# Side-chain swaps in a minibinder against 8-oxo-dGTP diphosphatase

Target, 8-oxo-dGTP diphosphatase: MPYTPILATLGYVLSPDGRSVLLIHRNARPDDPALGKYNGLGGKLEPHEDVAAGMRRELREEAGIEATRLILRGTISWPGFGKRGEDWFGFVFLIPEWTGTPLARNREGVLEWVALERVLRMELPMWPGDRHFLPLVFDDDPRPFHGVMPYSNGQPVSWSFTR

Starting minibinder, 83 residues: MEEIYSREFRRLSRRELREAARLLQEMLDSDDAFGADPDGRYEYVEFRVGNHVFAFFIPATATPRERRALLRRLLRLVLRRLR

Predicted complex (target, then binder):
Amino acid sequence: MPYTPILATLGYVLSPDGRSVLLIHRNARPDDPALGKYNGLGGKLEPHEDVAAGMRRELREEAGIEATRLILRGTISWPGFGKRGEDWFGFVFLIPEWTGTPLARNREGVLEWVALERVLRMELPMWPGDRHFLPLVFDDDPRPFHGVMPYSNGQPVSWSFTR
Amino acid sequence: MEEIYSREFRRLSRRELREAARLLQEMLDSDDAFGADPDGRYEYVEFRVGNHVFAFFIPATATPRERRALLRRLLRLVLRRLR
């Protein structure tokens, strides 16, 4: 059987001083699988866009900003991540430069600037597996990482990556 | 059925499998092989072999016996691929 995951972008927008990350506190939709969690920005790819275009579109839609620099930091395969066991595959970006004024909220929740230190220490509600790849997003290594993080029953089972 | 752990080791060369086995054995001989999630939800063991980094997770409520059982399971899977 071919691997047919849901393709998505996941982006981490830096404040101008590089010390904070723009996250969405997903608190608007009662049926959101991530309700109550903080997450990067992004969403599912559409068939007629590349991953950079998809990431830029999600940033405009969710945060009202235009990325002027996108860095593909890596890819992650998330088998079984979905609530019904759906597989996901994500393209992970860092967005260090952008224009516009971020929205205060969107349909998914409230946008908040969170100190990068807190994000890396997981001092807020996030998907449990995020701690393992988030340092790779923000470190100084220029090489993209490529990882696999299978989930079972809403919990990460393992994490592996190459770089 | 399919074991997720076994899948993680599929891409290792024989040399890398030997190194993984050595590291897992060292972890079995240690009292402090596991790291903990700051939220207290799970613990994990992490190691590098070549340019592969692995982490394997277990509930934070796991006993010392259960943690050692995970390590033994991982070691068995690695050793099986070396046969």

In the starting model, the binder's second strand paired with the target backbone at V157, W159 and F161. Its first helix lay against target P150, V157, S158 and S160, while its first strand and the preceding loop met target P128, R131 and H132.

All structures and outcomes were computed, and none was measured experimentally. Each swap was made in the binder and compared with the incumbent, the best design up to that point.

## Trial 1: F57V

Predicted affinity for F57V declined from that of the starting design, which stayed the incumbent. On the second strand, F57 had contacted target H132, P156, V157 and S158 and shared a backbone hydrogen bond with V157. The valine variant could not be placed reliably, so loss of the ring's packing was only a plausible explanation.

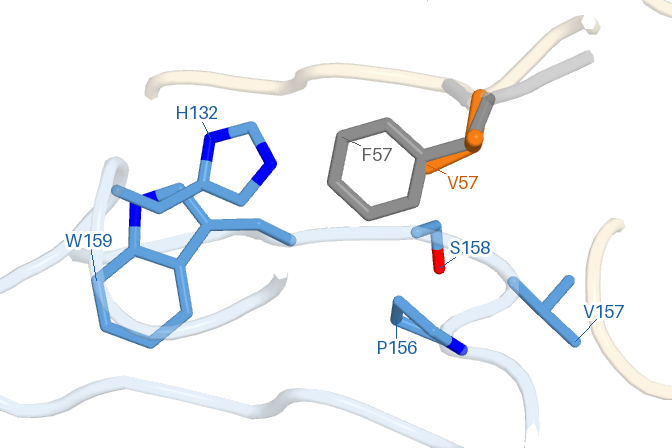
F57V, with the old side chain in gray, the new one in orange and target H132, P156, V157, S158 and W159 in blue. In every panel, a dashed line is a polar contact in that particular model; the text goes by what most predictions agree on, which may be fewer bonds.

## Trial 2: F54V

Once F54V was introduced, the modelled interaction weakened, and the swap was dropped. Both side chains rested against target S160 from the second strand. The smaller valine may have covered less surface, but the contacts did not explain the decline.

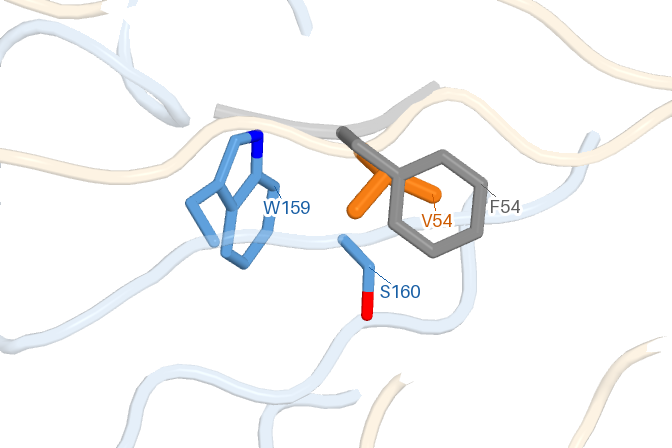
F54V beside target W159 and S160.

## Trial 3: N51D

N51D was predicted to make the binder neither tighter nor looser, and the incumbent stayed. Either residue in this loop only grazed target F161, T162 and R163. The new negative charge apparently gained little from the nearby arginine.

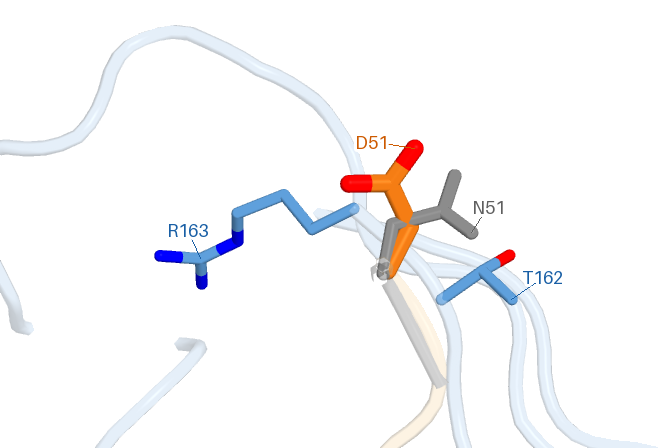
N51D with target T162 and R163.

## Trial 4: I4M

I4M seemed to leave computed affinity intact and was not adopted. On the first helix, isoleucine had touched target P150 and V157, whereas methionine kept only V157. Either hydrophobic side chain appeared adequate for this nonpolar patch.

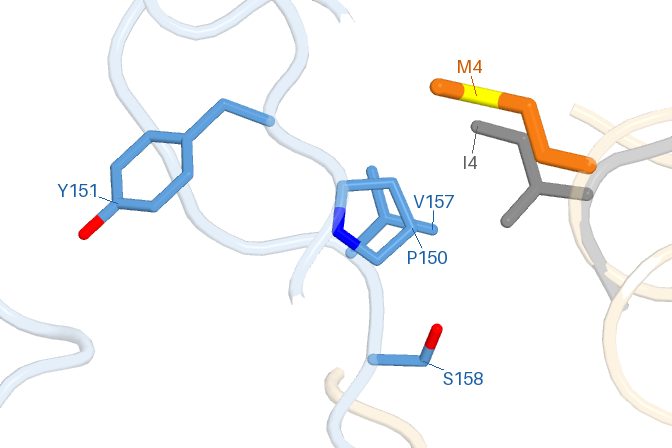
I4M near target P150, Y151, V157 and S158.

## Trial 5: E8D

In silico, E8D did not appreciably alter affinity, so glutamate stayed. From the first helix, E8 had hydrogen-bonded to target S158 and S160. The shorter aspartate reached only S158, suggesting that the acid's bond to S160 contributed little overall.

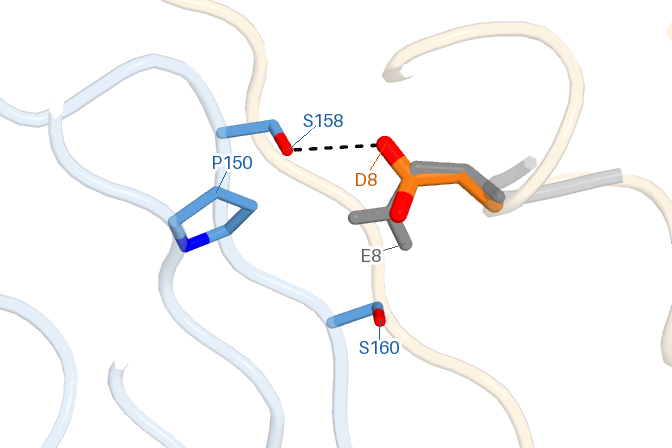
E8D with target P150, S158 and S160.

## Trial 6: E8H

Predicted affinity for E8H improved, and this variant became the incumbent. Histidine kept the hydrogen bonds to target S158 and S160 and added close contact with V148, P150, W159 and both serines. Its ring probably suited this mixed surface by satisfying the hydroxyls while covering nonpolar atoms, without burying an acid's charge.

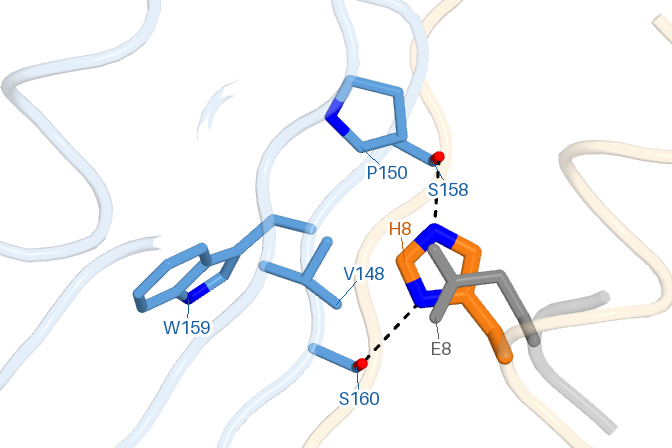
E8H among target V148, P150, S158, W159 and S160.

## Trial 7: H8Y

With H8Y introduced, the predicted interaction weakened greatly, and histidine was retained. H8 had combined packing with hydrogen bonds to target S158 and S160. The variant gave no dependable bound arrangement, leaving its contacts unknown, though tyrosine may have been too long for the site.

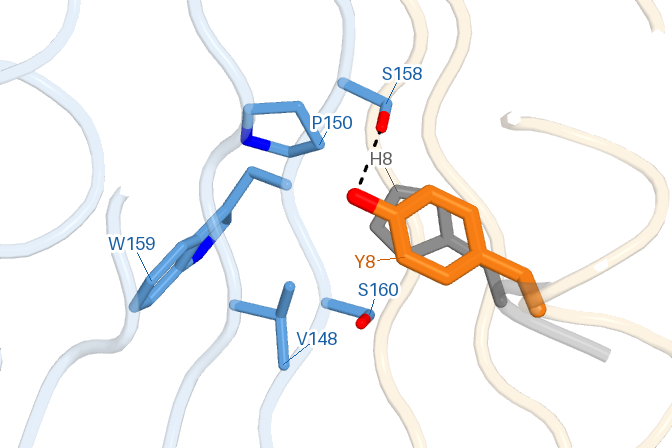
H8Y with target V148, P150, S158, W159 and S160.

## Trial 8: V53M

V53M left the modelled binder about as tight as the incumbent and was not kept. Both second-strand residues lay against target F161 and hydrogen-bonded to its backbone. Elsewhere, binder Y42 traded a hydrogen bond to target Q155 for bonds to H132 and the P128 backbone, with no evident net benefit.

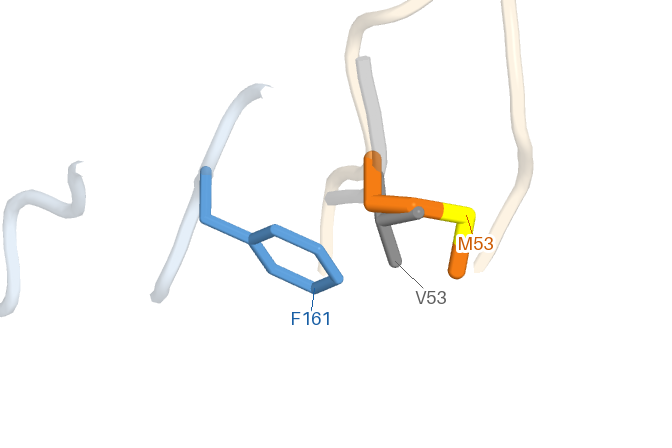
V53M beside target F161.

## Trial 9: P38Y

P38Y seemed to diminish computed affinity sharply and was discarded. The loop proline had nestled against target M122 and R131, but the tyrosine variant had no trustworthy placement. Proline restricts the backbone, so the swap may have unsettled the loop as well as adding bulk.

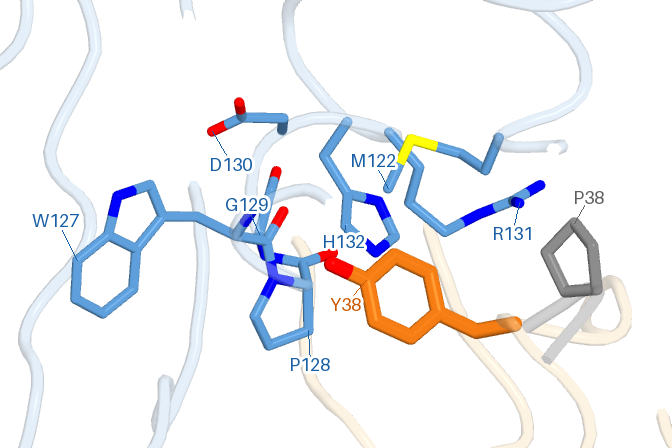
P38Y, laid onto the earlier design's pose, with target M122 and W127 through H132.

## Trial 10: F56N

In silico, F56N lowered affinity substantially, so the incumbent stood. On the second strand, F56 had covered target S158, whereas asparagine only skimmed V157 and S158. Binder H8 also lost target P150 and binder A55 lost target W159, although binder Y42 gained target P156. A small polar group probably could not replace the ring's support for the surrounding interface.

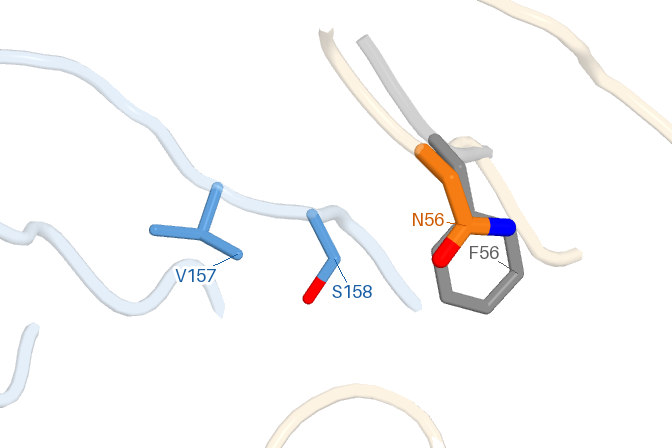
F56N with target V157 and S158.

## Trial 11: A55V

Predicted affinity for A55V rose above the incumbent's, and the swap was carried forward with E8H. Like alanine, valine touched target W159 and hydrogen-bonded to its backbone. Binder Y42 switched its hydrogen bonding from target Q155 to H132 and the P128 backbone, and binder H8 lost target P150. Valine favors strands and offers more nonpolar surface to a tryptophan, either of which could have helped.

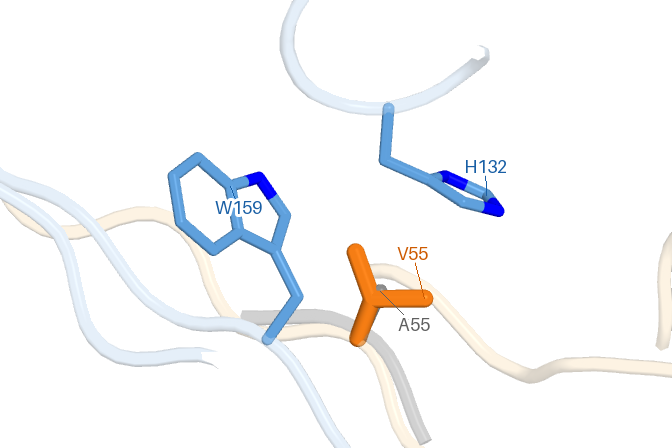
A55V beside target H132 and W159.

## Trial 12: V53I

Once V53I was made, the modelled interaction weakened markedly, and valine stayed. Isoleucine preserved the backbone bond and packing with target F161, but binder N51 lost contact with target T162. The extra bulk may have displaced the adjoining loop, though this small change hardly explained so large a decline.

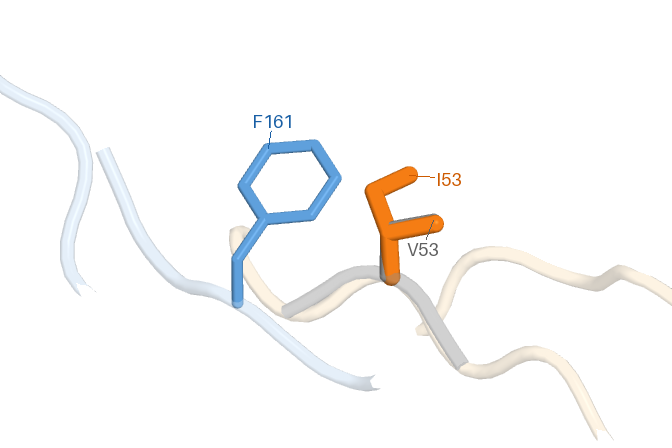
V53I next to target F161.

## Trial 13: H8Y

H8Y, now tried alongside V55, was predicted to make a much looser binder and was set aside. Tyrosine still touched target S158 and S160 and hydrogen-bonded to S158, but lost histidine's bond to S160 and its contacts with V148 and W159. Binder Y5 also parted from target V157, while binder V53 gained a backbone hydrogen bond to target S160. The larger ring apparently could not reproduce histidine's fit.

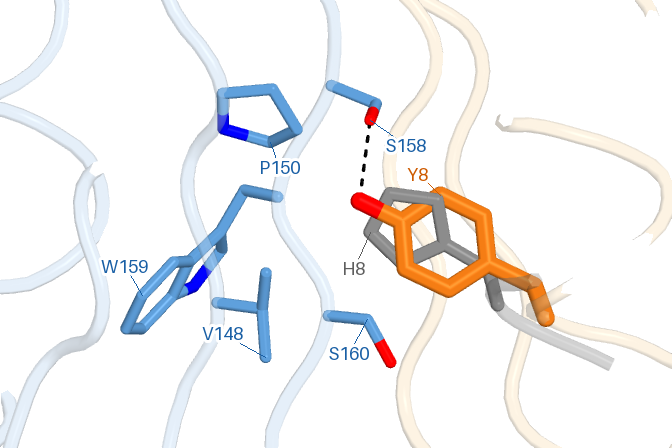
H8Y among target V148, P150, S158, W159 and S160.

## Trial 14: R41K

R41K appeared to leave predicted affinity intact, and the incumbent was unchanged. The loop arginine had only brushed target M126 and P128, and lysine made no persistent contact. A swap that preserved charge at the rim probably had little to disturb.

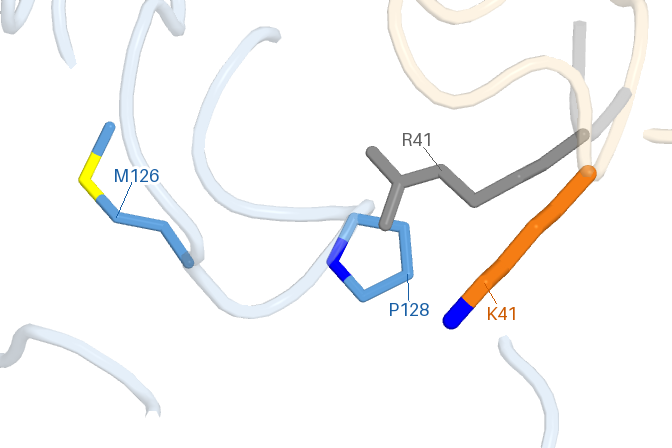
R41K near target M126 and P128.

## Trial 15: Y42L

In silico, Y42L raised affinity greatly, and it joined E8H and A55V in the incumbent. On the first strand, tyrosine had hydrogen-bonded to target H132 and the P128 backbone. Leucine instead leaned on target P156. In the nearby binder loop, D37 gained a hydrogen bond to target H132, and P38 settled against target R121 and M122. A compact hydrophobic side chain plausibly suited P156 and let the loop approach, outweighing the lost bonds.

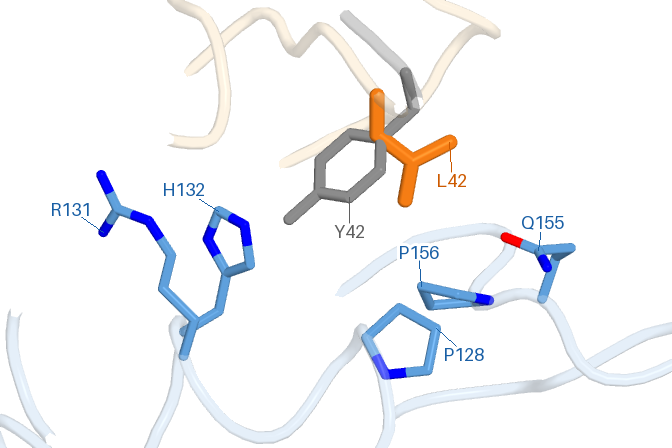
Y42L with target P128, R131, H132, Q155 and P156.

## Trial 16: F57I

Predicted affinity for F57I fell far below the incumbent's, so phenylalanine remained. Isoleucine kept the backbone bond to target V157 and the contacts with H132, P156, V157 and S158, but did not reach W159. The loop contacts gained with Y42L disappeared, while binder D37 and Y44 came against target R131. The ring's reach may have helped seat both strand and loop.

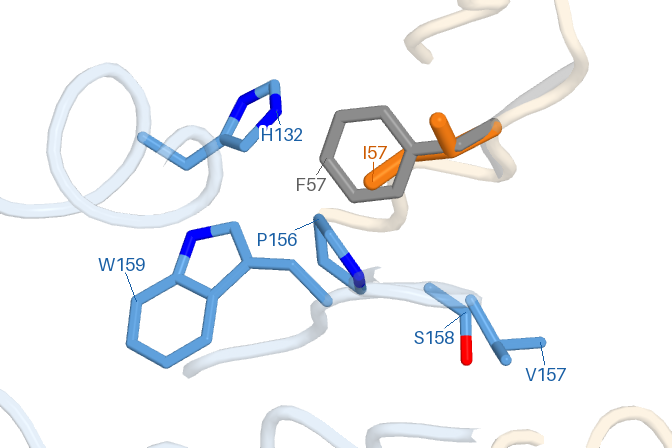
F57I among target H132, P156, V157, S158 and W159.

## Trial 17: V53L

With V53L in place, the computed interaction weakened severely, and the swap was dropped. The backbone bond and packing with target F161 persisted, and binder Y44 gained a hydrogen bond to target R131, so the contacts did not explain the loss. Flexible methionine may have fitted where leucine and isoleucine could not, although it had been tested only before A55V.

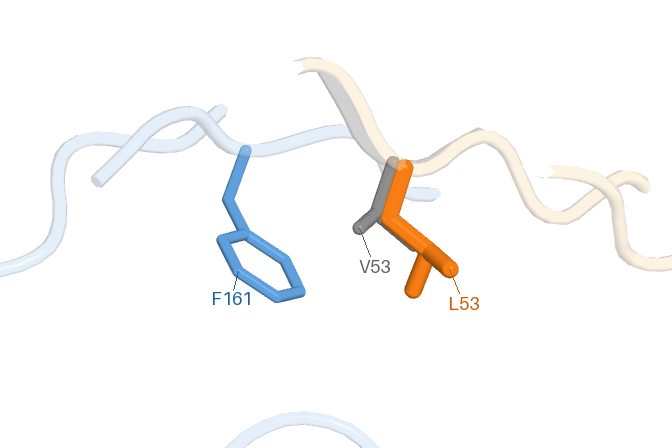
V53L beside target F161.

## Trial 18: V55F

V55F was predicted to make the binder neither tighter nor looser, and valine was kept. Phenylalanine maintained the backbone bond and contact with target W159 and also reached H132. The position seemed to have room for a ring but to gain nothing from bulk beyond valine's.

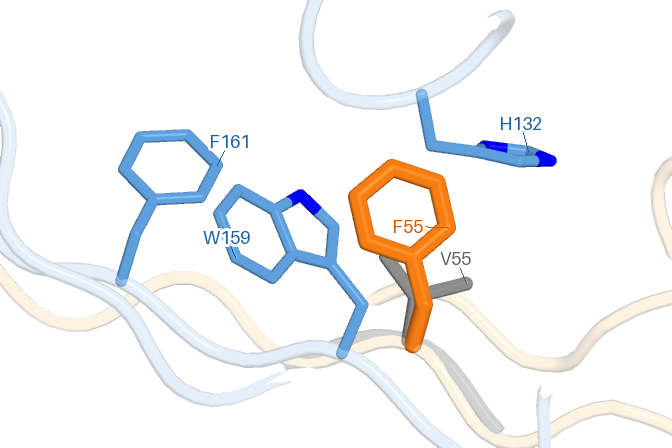
V55F with target H132, W159 and F161.

## The resulting design and what the target favored

The best design carried E8H, A55V and Y42L. It was predicted to bind far better than the start, and its interface was modelled with confidence.

Final sequence: MEEIYSRHFRRLSRRELREAARLLQEMLDSDDAFGADPDGRLEYVEFRVGNHVFVFFIPATATPRERRALLRRLLRLVLRRLR

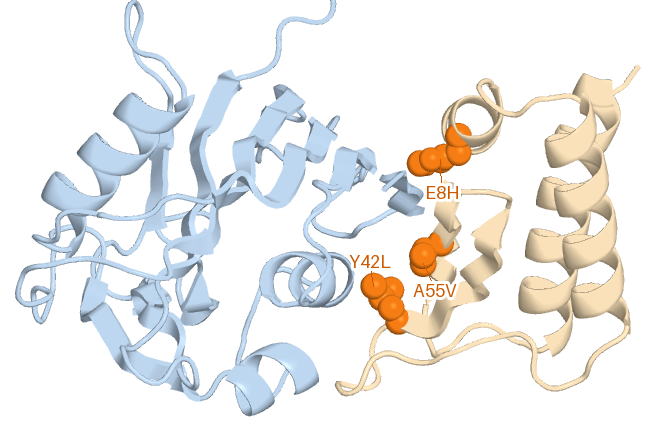
The whole final complex, with the target in pale blue, the binder in pale orange and the side chains changed by E8H, Y42L and A55V as orange spheres.

The predictions favored a binder strand paired through positions 53, 55 and 57 with target F161, W159 and V157. Backbone pairing alone was not enough: phenylalanine was preferred at binder positions 54, 56 and 57, valine sufficed at 53, and position 55 did best with a hydrophobic side chain larger than alanine.

Beside that strand, the models favored histidine at binder position 8, compact enough to pack while bonding to target S158 and S160. They also favored leucine at binder position 42 against target P156, and proline at 38 against target R121, M122 and R131. Conservative swaps at binder positions 4, 41 and 51 made little difference.

The predictions argued against tyrosine at binder positions 8, 38 and 42, isoleucine or leucine at 53, and the smaller replacements tried for the second strand's phenylalanines.